Q: A tryptophan on a helix marks this site on a bacterial bacteriocin-protection protein, the target for a 63-residue minibinder.

Target: MEPTFFATPDDFRAWLEEHHATARELLVGFHKKATGRPSITWPESVDQALCFGWIDGVRRSVDADSYSVRFTPRKARSTWSAVNIAKIAELAERGLMRPEGIRAFETRTEDNSAIYSHEQEREPVLDPELERRFRAEAAAWEWFRSQPPGYRRTALHWVTSAKRPETRDRRLARLVDASSRGRRAAPFDREPGRAPRDRGAPGREVVAEDTP

Starting binder: MPKMTEDEFQQAVSEFAKENGLSEYLLYDEDGEHFNLEFIVPLINYLEDEYDFTDDDMDYYFR

Here is the predicted structure of the unmutated complex.
Amino acid sequence: MEPTFFATPDDFRAWLEEHHATARELLVGFHKKATGRPSITWPESVDQALCFGWIDGVRRSVDADSYSVRFTPRKARSTWSAVNIAKIAELAERGLMRPEGIRAFETRTEDNSAIYSHEQEREPVLDPELERRFRAEAAAWEWFRSQPPGYRRTALHWVTSAKRPETRDRRLARLVDASSRGRRAAPFDREPGRAPRDRGAPGREVVAEDTP
Amino acid sequence: MPKMTEDEFQQAVSEFAKENGLSEYLLYDEDGEHFNLEFIVPLINYLEDEYDFTDDDMDYYFR
Repeated sequence: MEPTFFATPDDFRAWLEEHHATARELLVGFHKKATGRPSITWPESVDQALCFGWIDGVRRSVDADSYSVRFTPRKARSTWSAVNIAKIAELAERGLMRPEGIRAFETRTEDNSAIYSHEQEREPVLDPELERRFRAEAAAWEWFRSQPPGYRRTALHWVTSAKRPETRDRRLARLVDASSRGRRAAPFDREPGRAPRDRGAPGREVVAEDTP
Repeated sequence: MPKMTEDEFQQAVSEFAKENGLSEYLLYDEDGEHFNLEFIVPLINYLEDEYDFTDDDMDYYFR
């Protein structure tokens, strides 16, 4: 199945209006923002799918500039995350929910699984030896301490959460090296204009304007 | 050069979301392109524990 790309949420909604009751799945394609190409976003597509009792599934890379996500009808009595439950109330207040989406919500089973905390409130503490090594690179240390608290907490958590001492040493070395260059460590560094990472087969460019 | 293919990486990310009871889109920030800051560390730790995830993989997939 080739992905279908939608330029706007309304285009995807129009597809759902026509096909939600008879289609068994759709691969929805997404052009990344860096391309400048018109594209519905993944969160926007989830909003529309919820209105019709559909759910997003597995993400797959299409190429360096795009990915796809499989959408399907929700199964009866499917599990709902707390986030999706909150979205239903918002969509209903905006008048966007369809009867089909409301029925899917009403037959739900609530998810009891643990959910990750969205924020750590205290800055993790490096082992004294690791902190001493970081401070020994004074310019790197000063640059790091000048960064926003959220980044500092996340970067220190990255180092301290590693199970093996060798991994903690390696992550610290990478954090120090990046900081000495005035950059965030690689997993947290957002490049403004990135080159394509990899190539896959291109998806088809289709605007799904199936008007009634 | 990443050791994991993009298909293997995406499968591993999907498994991480399932094991944690999360809709997969929540792992990404609002643009859907970058991982949400709060999940980057747990995801990397999962990948290192469950896959032979290397620093080259990290530099490629989390840049």

What kind of evidence is there?

A: All structures and binding effects here are computed, not measured.

Q: Which way does affinity move with E to T at binder position 24?

A: Upward, in the prediction. This loop residue still rests against the target's W42, and now forms hydrogen bonds involving the backbone with target strand residues D56 and G57. The pose shifts, and the binder's Y25 also bonds to D56. A short, uncharged side chain may let the loop settle closer to that strand. This variant becomes the current lead, the design that mutations are added to and compared with.

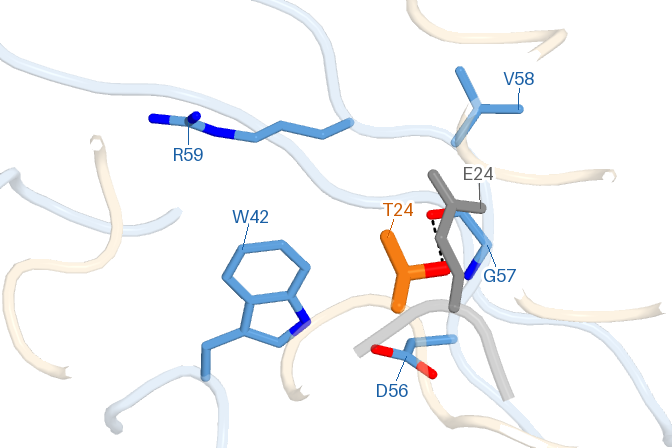
E to T at position 24 near W42, D56 and G57, with the old side chain gray, the new orange and target residues blue. Dashes in these pictures mark polar contacts in a single prediction; the discussion ignores those that don't recur across predictions.

Q: Does E to D at position 38 disrupt association?

A: No, predicted association is unaffected. In binder helix 2, glutamate leans on the target's Y116, while the shorter aspartate only grazes target I115. The Y116 contact seems dispensable here. The current lead stands.

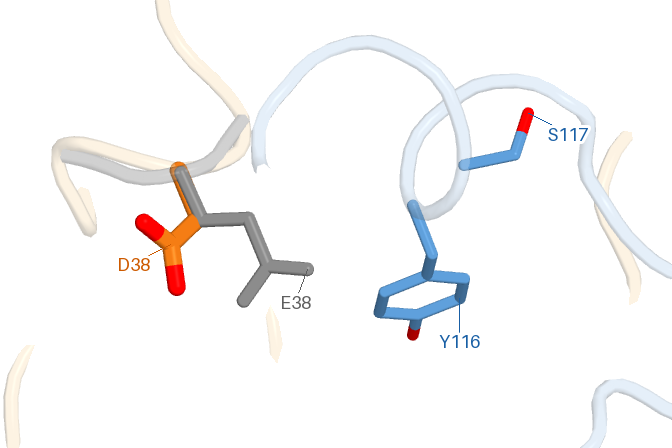
E to D at position 38, near target Y116 and S117.

Q: Is binding gained or reduced with F to Y at position 62?

A: Neither, as modelled, so F stays. This helix 3 ring loosens its contact with target P187, while small gains elsewhere may compensate.

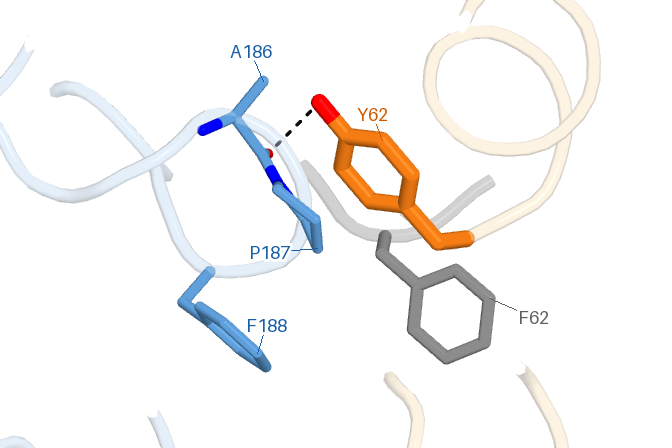
F to Y at position 62, near target A186, P187 and F188.

Q: Any benefit from D to N at position 31?

A: No predicted benefit or harm, so D stays. The neutral loop residue sits closer to target K33 and gains a backbone hydrogen bond with target Y67, but the binder's D49 loses packing against target K163.

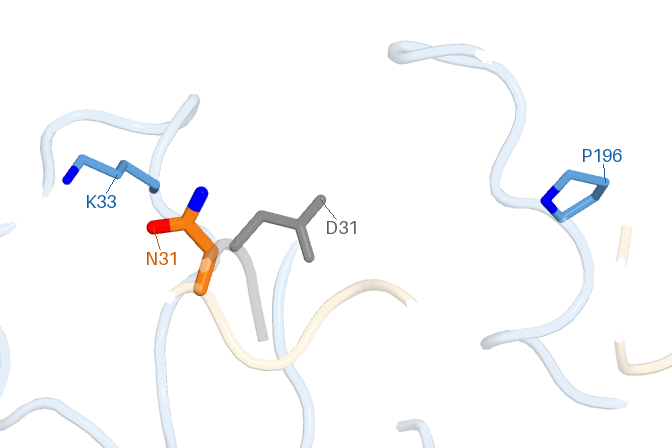
D to N at position 31, near target K33 and P196.

Q: Where does affinity go with Y to F at position 25?

A: Nowhere, by prediction, and Y remains. Phenylalanine loses touch with target V46 but keeps target W42, P43 and the backbone bond to D56. The hydroxyl appears optional.

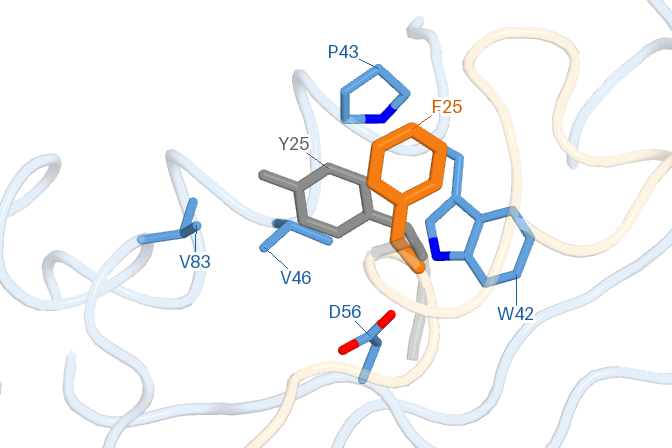
Y to F at position 25, near target W42, P43 and V46.

Q: Is association disrupted by D to Q at position 7, N to T at 20 and H to I at 34 together?

A: Yes, severely in the model, and they are dropped. In helix 1, position 7 loses its salt bridge to target R60, while position 20 remains marginal. Loop position 34 trades packing against target R190 and P196 for a backbone bond to R190. The pose shifts, and no single mutation can be blamed.

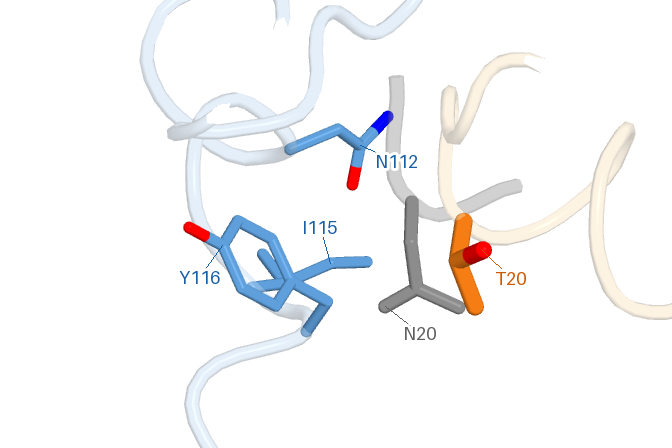
N to T at position 20, near target I115 and Y116.

Q: Is binding gained or reduced with E to Y at position 48, D to K at 59 and Y to L at 60?

A: Greatly reduced, the prediction says, so none is kept. E48 in helix 2 gives up salt bridges to target R170 and R171, and D59 in helix 3 loses target R174. Position 60 has no steady contact either way. The binder adopts a different pose, with its Y48 against target V206. Removing acids that face arginines is a plausible cause, though the mutations aren't separated.

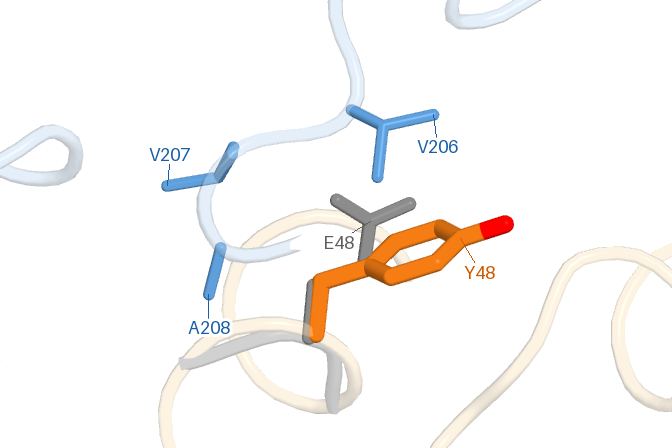
E to Y at position 48 near target V206, with the old binder laid onto the new pose.

Q: Does L to F at position 22 bring any benefit?

A: No expected benefit, no harm, and L stays. The larger loop residue presses against target S81, but neighboring binder G21 loses its backbone bond to that serine, perhaps an even trade.

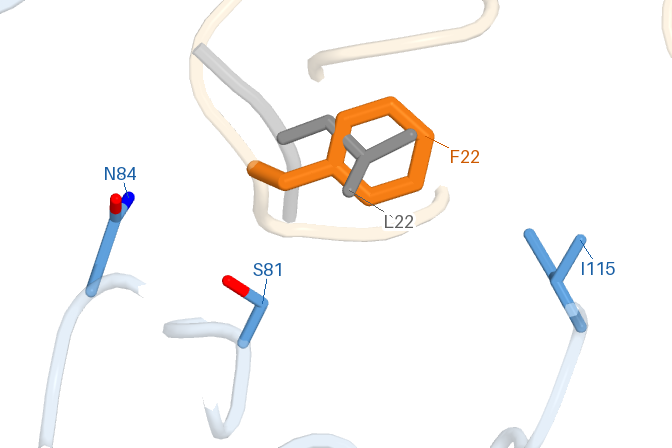
L to F at position 22, near target S81 and N84.

Q: Which way does affinity move with E to Y at position 33?

A: Downward, as computed, so E stays. This loop glutamate lies against target K32, whereas tyrosine only skims target P196 and R199. The pose shifts, and binder D7 loses its salt bridge to target R60. An acid probably suits this lysine-rich spot better.

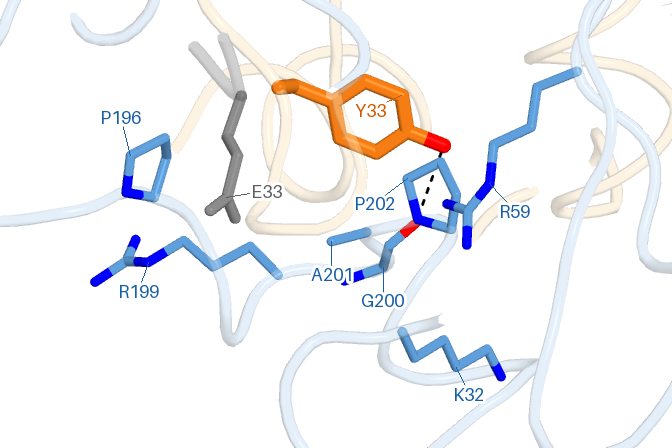
E to Y at position 33, near target K32, P196 and R199.

Q: Do L to E at position 26, L to E at 37 and M to S at 58 disrupt association?

A: No, predicted association is promoted, and this variant becomes the current lead. In the loop, E26 keeps contact with target V83 and adds a hydrogen bond to target S81. In helix 2, E37 leaves target F188 and comes just within reach of target R184 and R190. In helix 3, S58 gives up most of methionine's contact with target W158 and P187. The new bond and extra negative charge may outweigh the lost packing, but the credit belongs to the set.

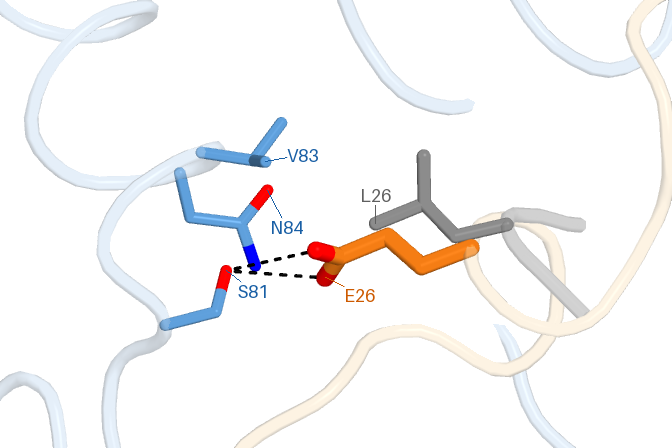
L to E at position 26, near target S81, V83 and N84.

Q: Is binding gained or reduced with E to G at position 33?

A: Reduced, in the model, and E is retained. Glycine loses both the contact with target K32 and a hydrogen bond to the backbone of target K33. Since tyrosine also fares worse, glutamate's reach and charge seem to matter.

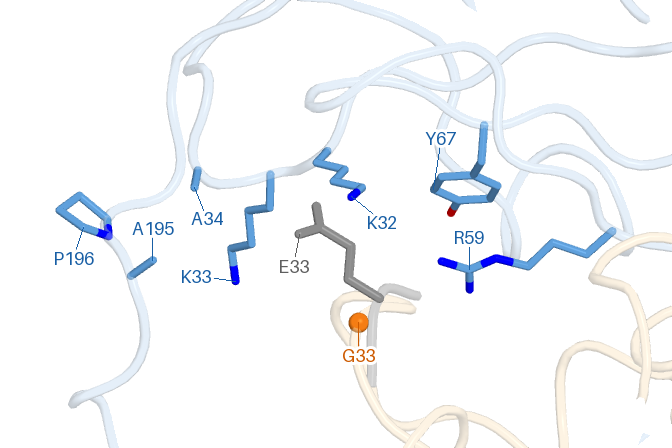
E to G at position 33, near target K32, K33 and R59.

Q: Any benefit from G to I at position 32?

A: None. It's a predicted liability and is discarded. The loop's backbone bond to target R59 disappears, as does binder Y28's contact with that arginine. A branched side chain may not fit the shape glycine allows.

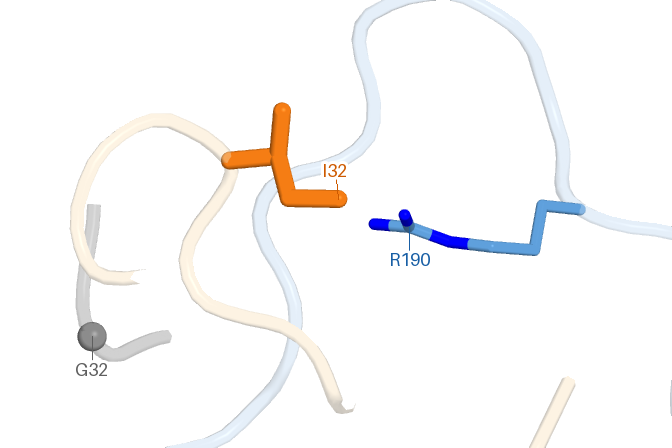
G to I at position 32 near target R190, with the old binder laid onto the new pose.

Q: Where does affinity go with H to Y at position 34?

A: It stays put, by prediction, and H remains. Tyrosine keeps target R190, adds target A195 and P196, and bonds to the backbone of target R194. The contacts don't explain why this brings no gain.

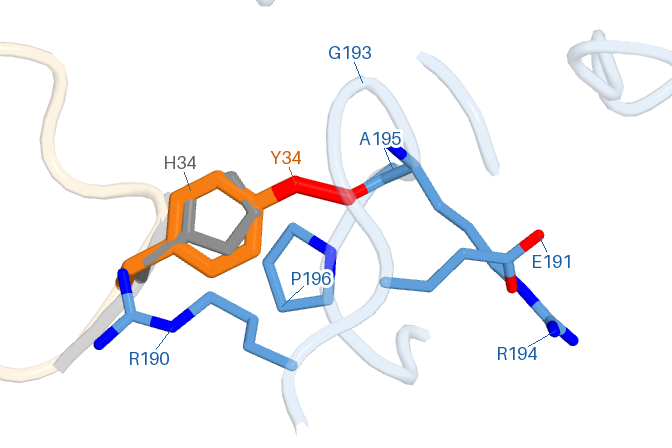
H to Y at position 34, near target R190, R194 and P196.

Q: Does I to F at position 40 disrupt association?

A: No, modelled association is unaffected, so I stays. This helix 2 residue extends its contact from target F188 to P187 and R190, but binder G32 loses its bond to target R59. Gains and losses may cancel.

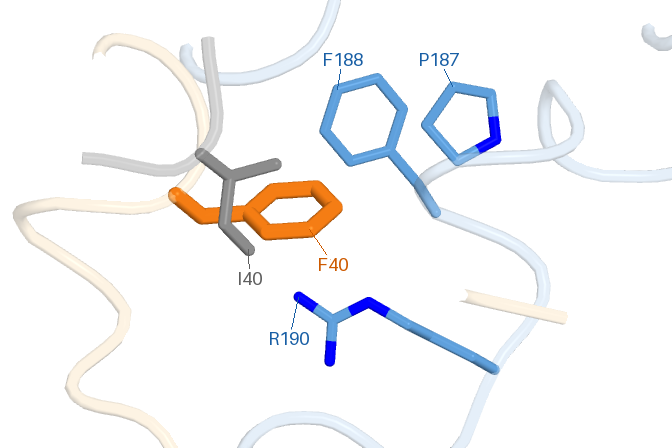
I to F at position 40, near target P187, F188 and R190.

Q: Is binding gained or reduced with Y to L at position 25?

A: Reduced, as predicted, so Y stays. Leucine keeps target W42, P43 and the D56 backbone bond, and even adds V46, so the contacts alone don't explain the drop. Because phenylalanine is tolerated, a flat aromatic ring may be what suits W42 and P43.

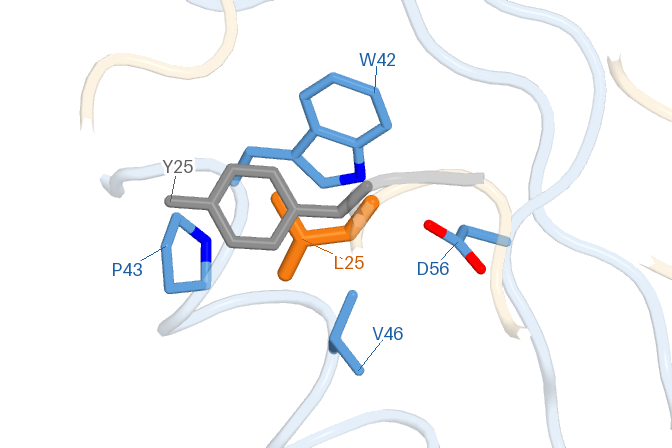
Y to L at position 25, near target W42, P43 and V46.

Q: Any benefit from Q to L at position 11, G to W at 32 and V to M at 41?

A: None. They are a large predicted liability and are dropped. Beforehand, Q11 in helix 1 brushes target V58 and R60, G32 bonds to target R59, and V41 in helix 2 nestles among target H157, W158 and F188. Afterward, the model cannot place the binder reliably. Crowding at 32 would fit the isoleucine result, but any of the mutations could contribute.

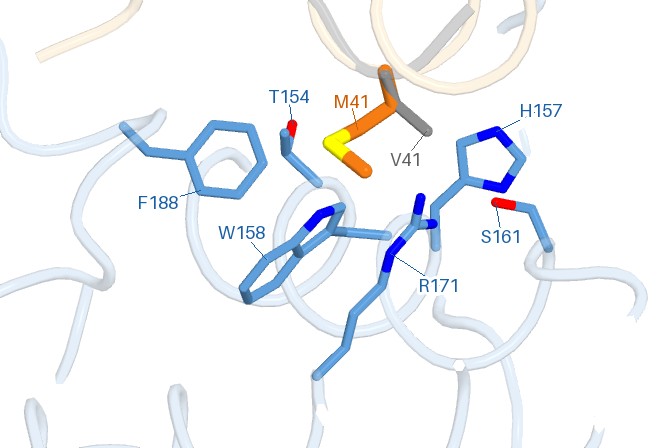
V to M at position 41 near target H157, W158 and F188, with the variant laid onto the earlier design's pose.

Q: Which design is best overall?

A: The one carrying T24, E26, E37 and S58. Its predicted binding is far better than the starting binder's, and its interface is modelled with confidence.

Final binder: MPKMTEDEFQQAVSEFAKENGLSTYELYDEDGEHFNEEFIVPLINYLEDEYDFTDDDSDYYFR

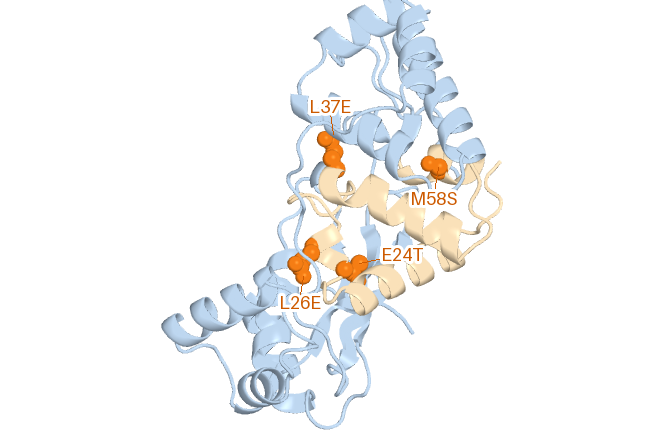
The final complex, target pale blue and binder pale orange, with side chains that differ from the start as orange spheres.

Q: What does this target want from a binder?

A: The predictions favor a loop fitted closely to the target's W42 and neighboring strand, with threonine at 24, an aromatic ring at 25, glycine at 32 and glutamate at 33. They also favor E26, E37 and S58 as a group.

In the modelled interface, the binder's nonpolar I40, V41 and I44 cover the target patch formed by W158, P187 and F188. Binder acids D7, E48, D55 and D59 meet target arginines R60, R170, R171 and R174. Support for these positions comes mostly from structures and combined mutations.

The predictions argue against bulk at 32, leucine at 25, and losing the acid at 33 or those facing the arginines. Larger rings at 22, 34 and 40 add local contact without a predicted gain.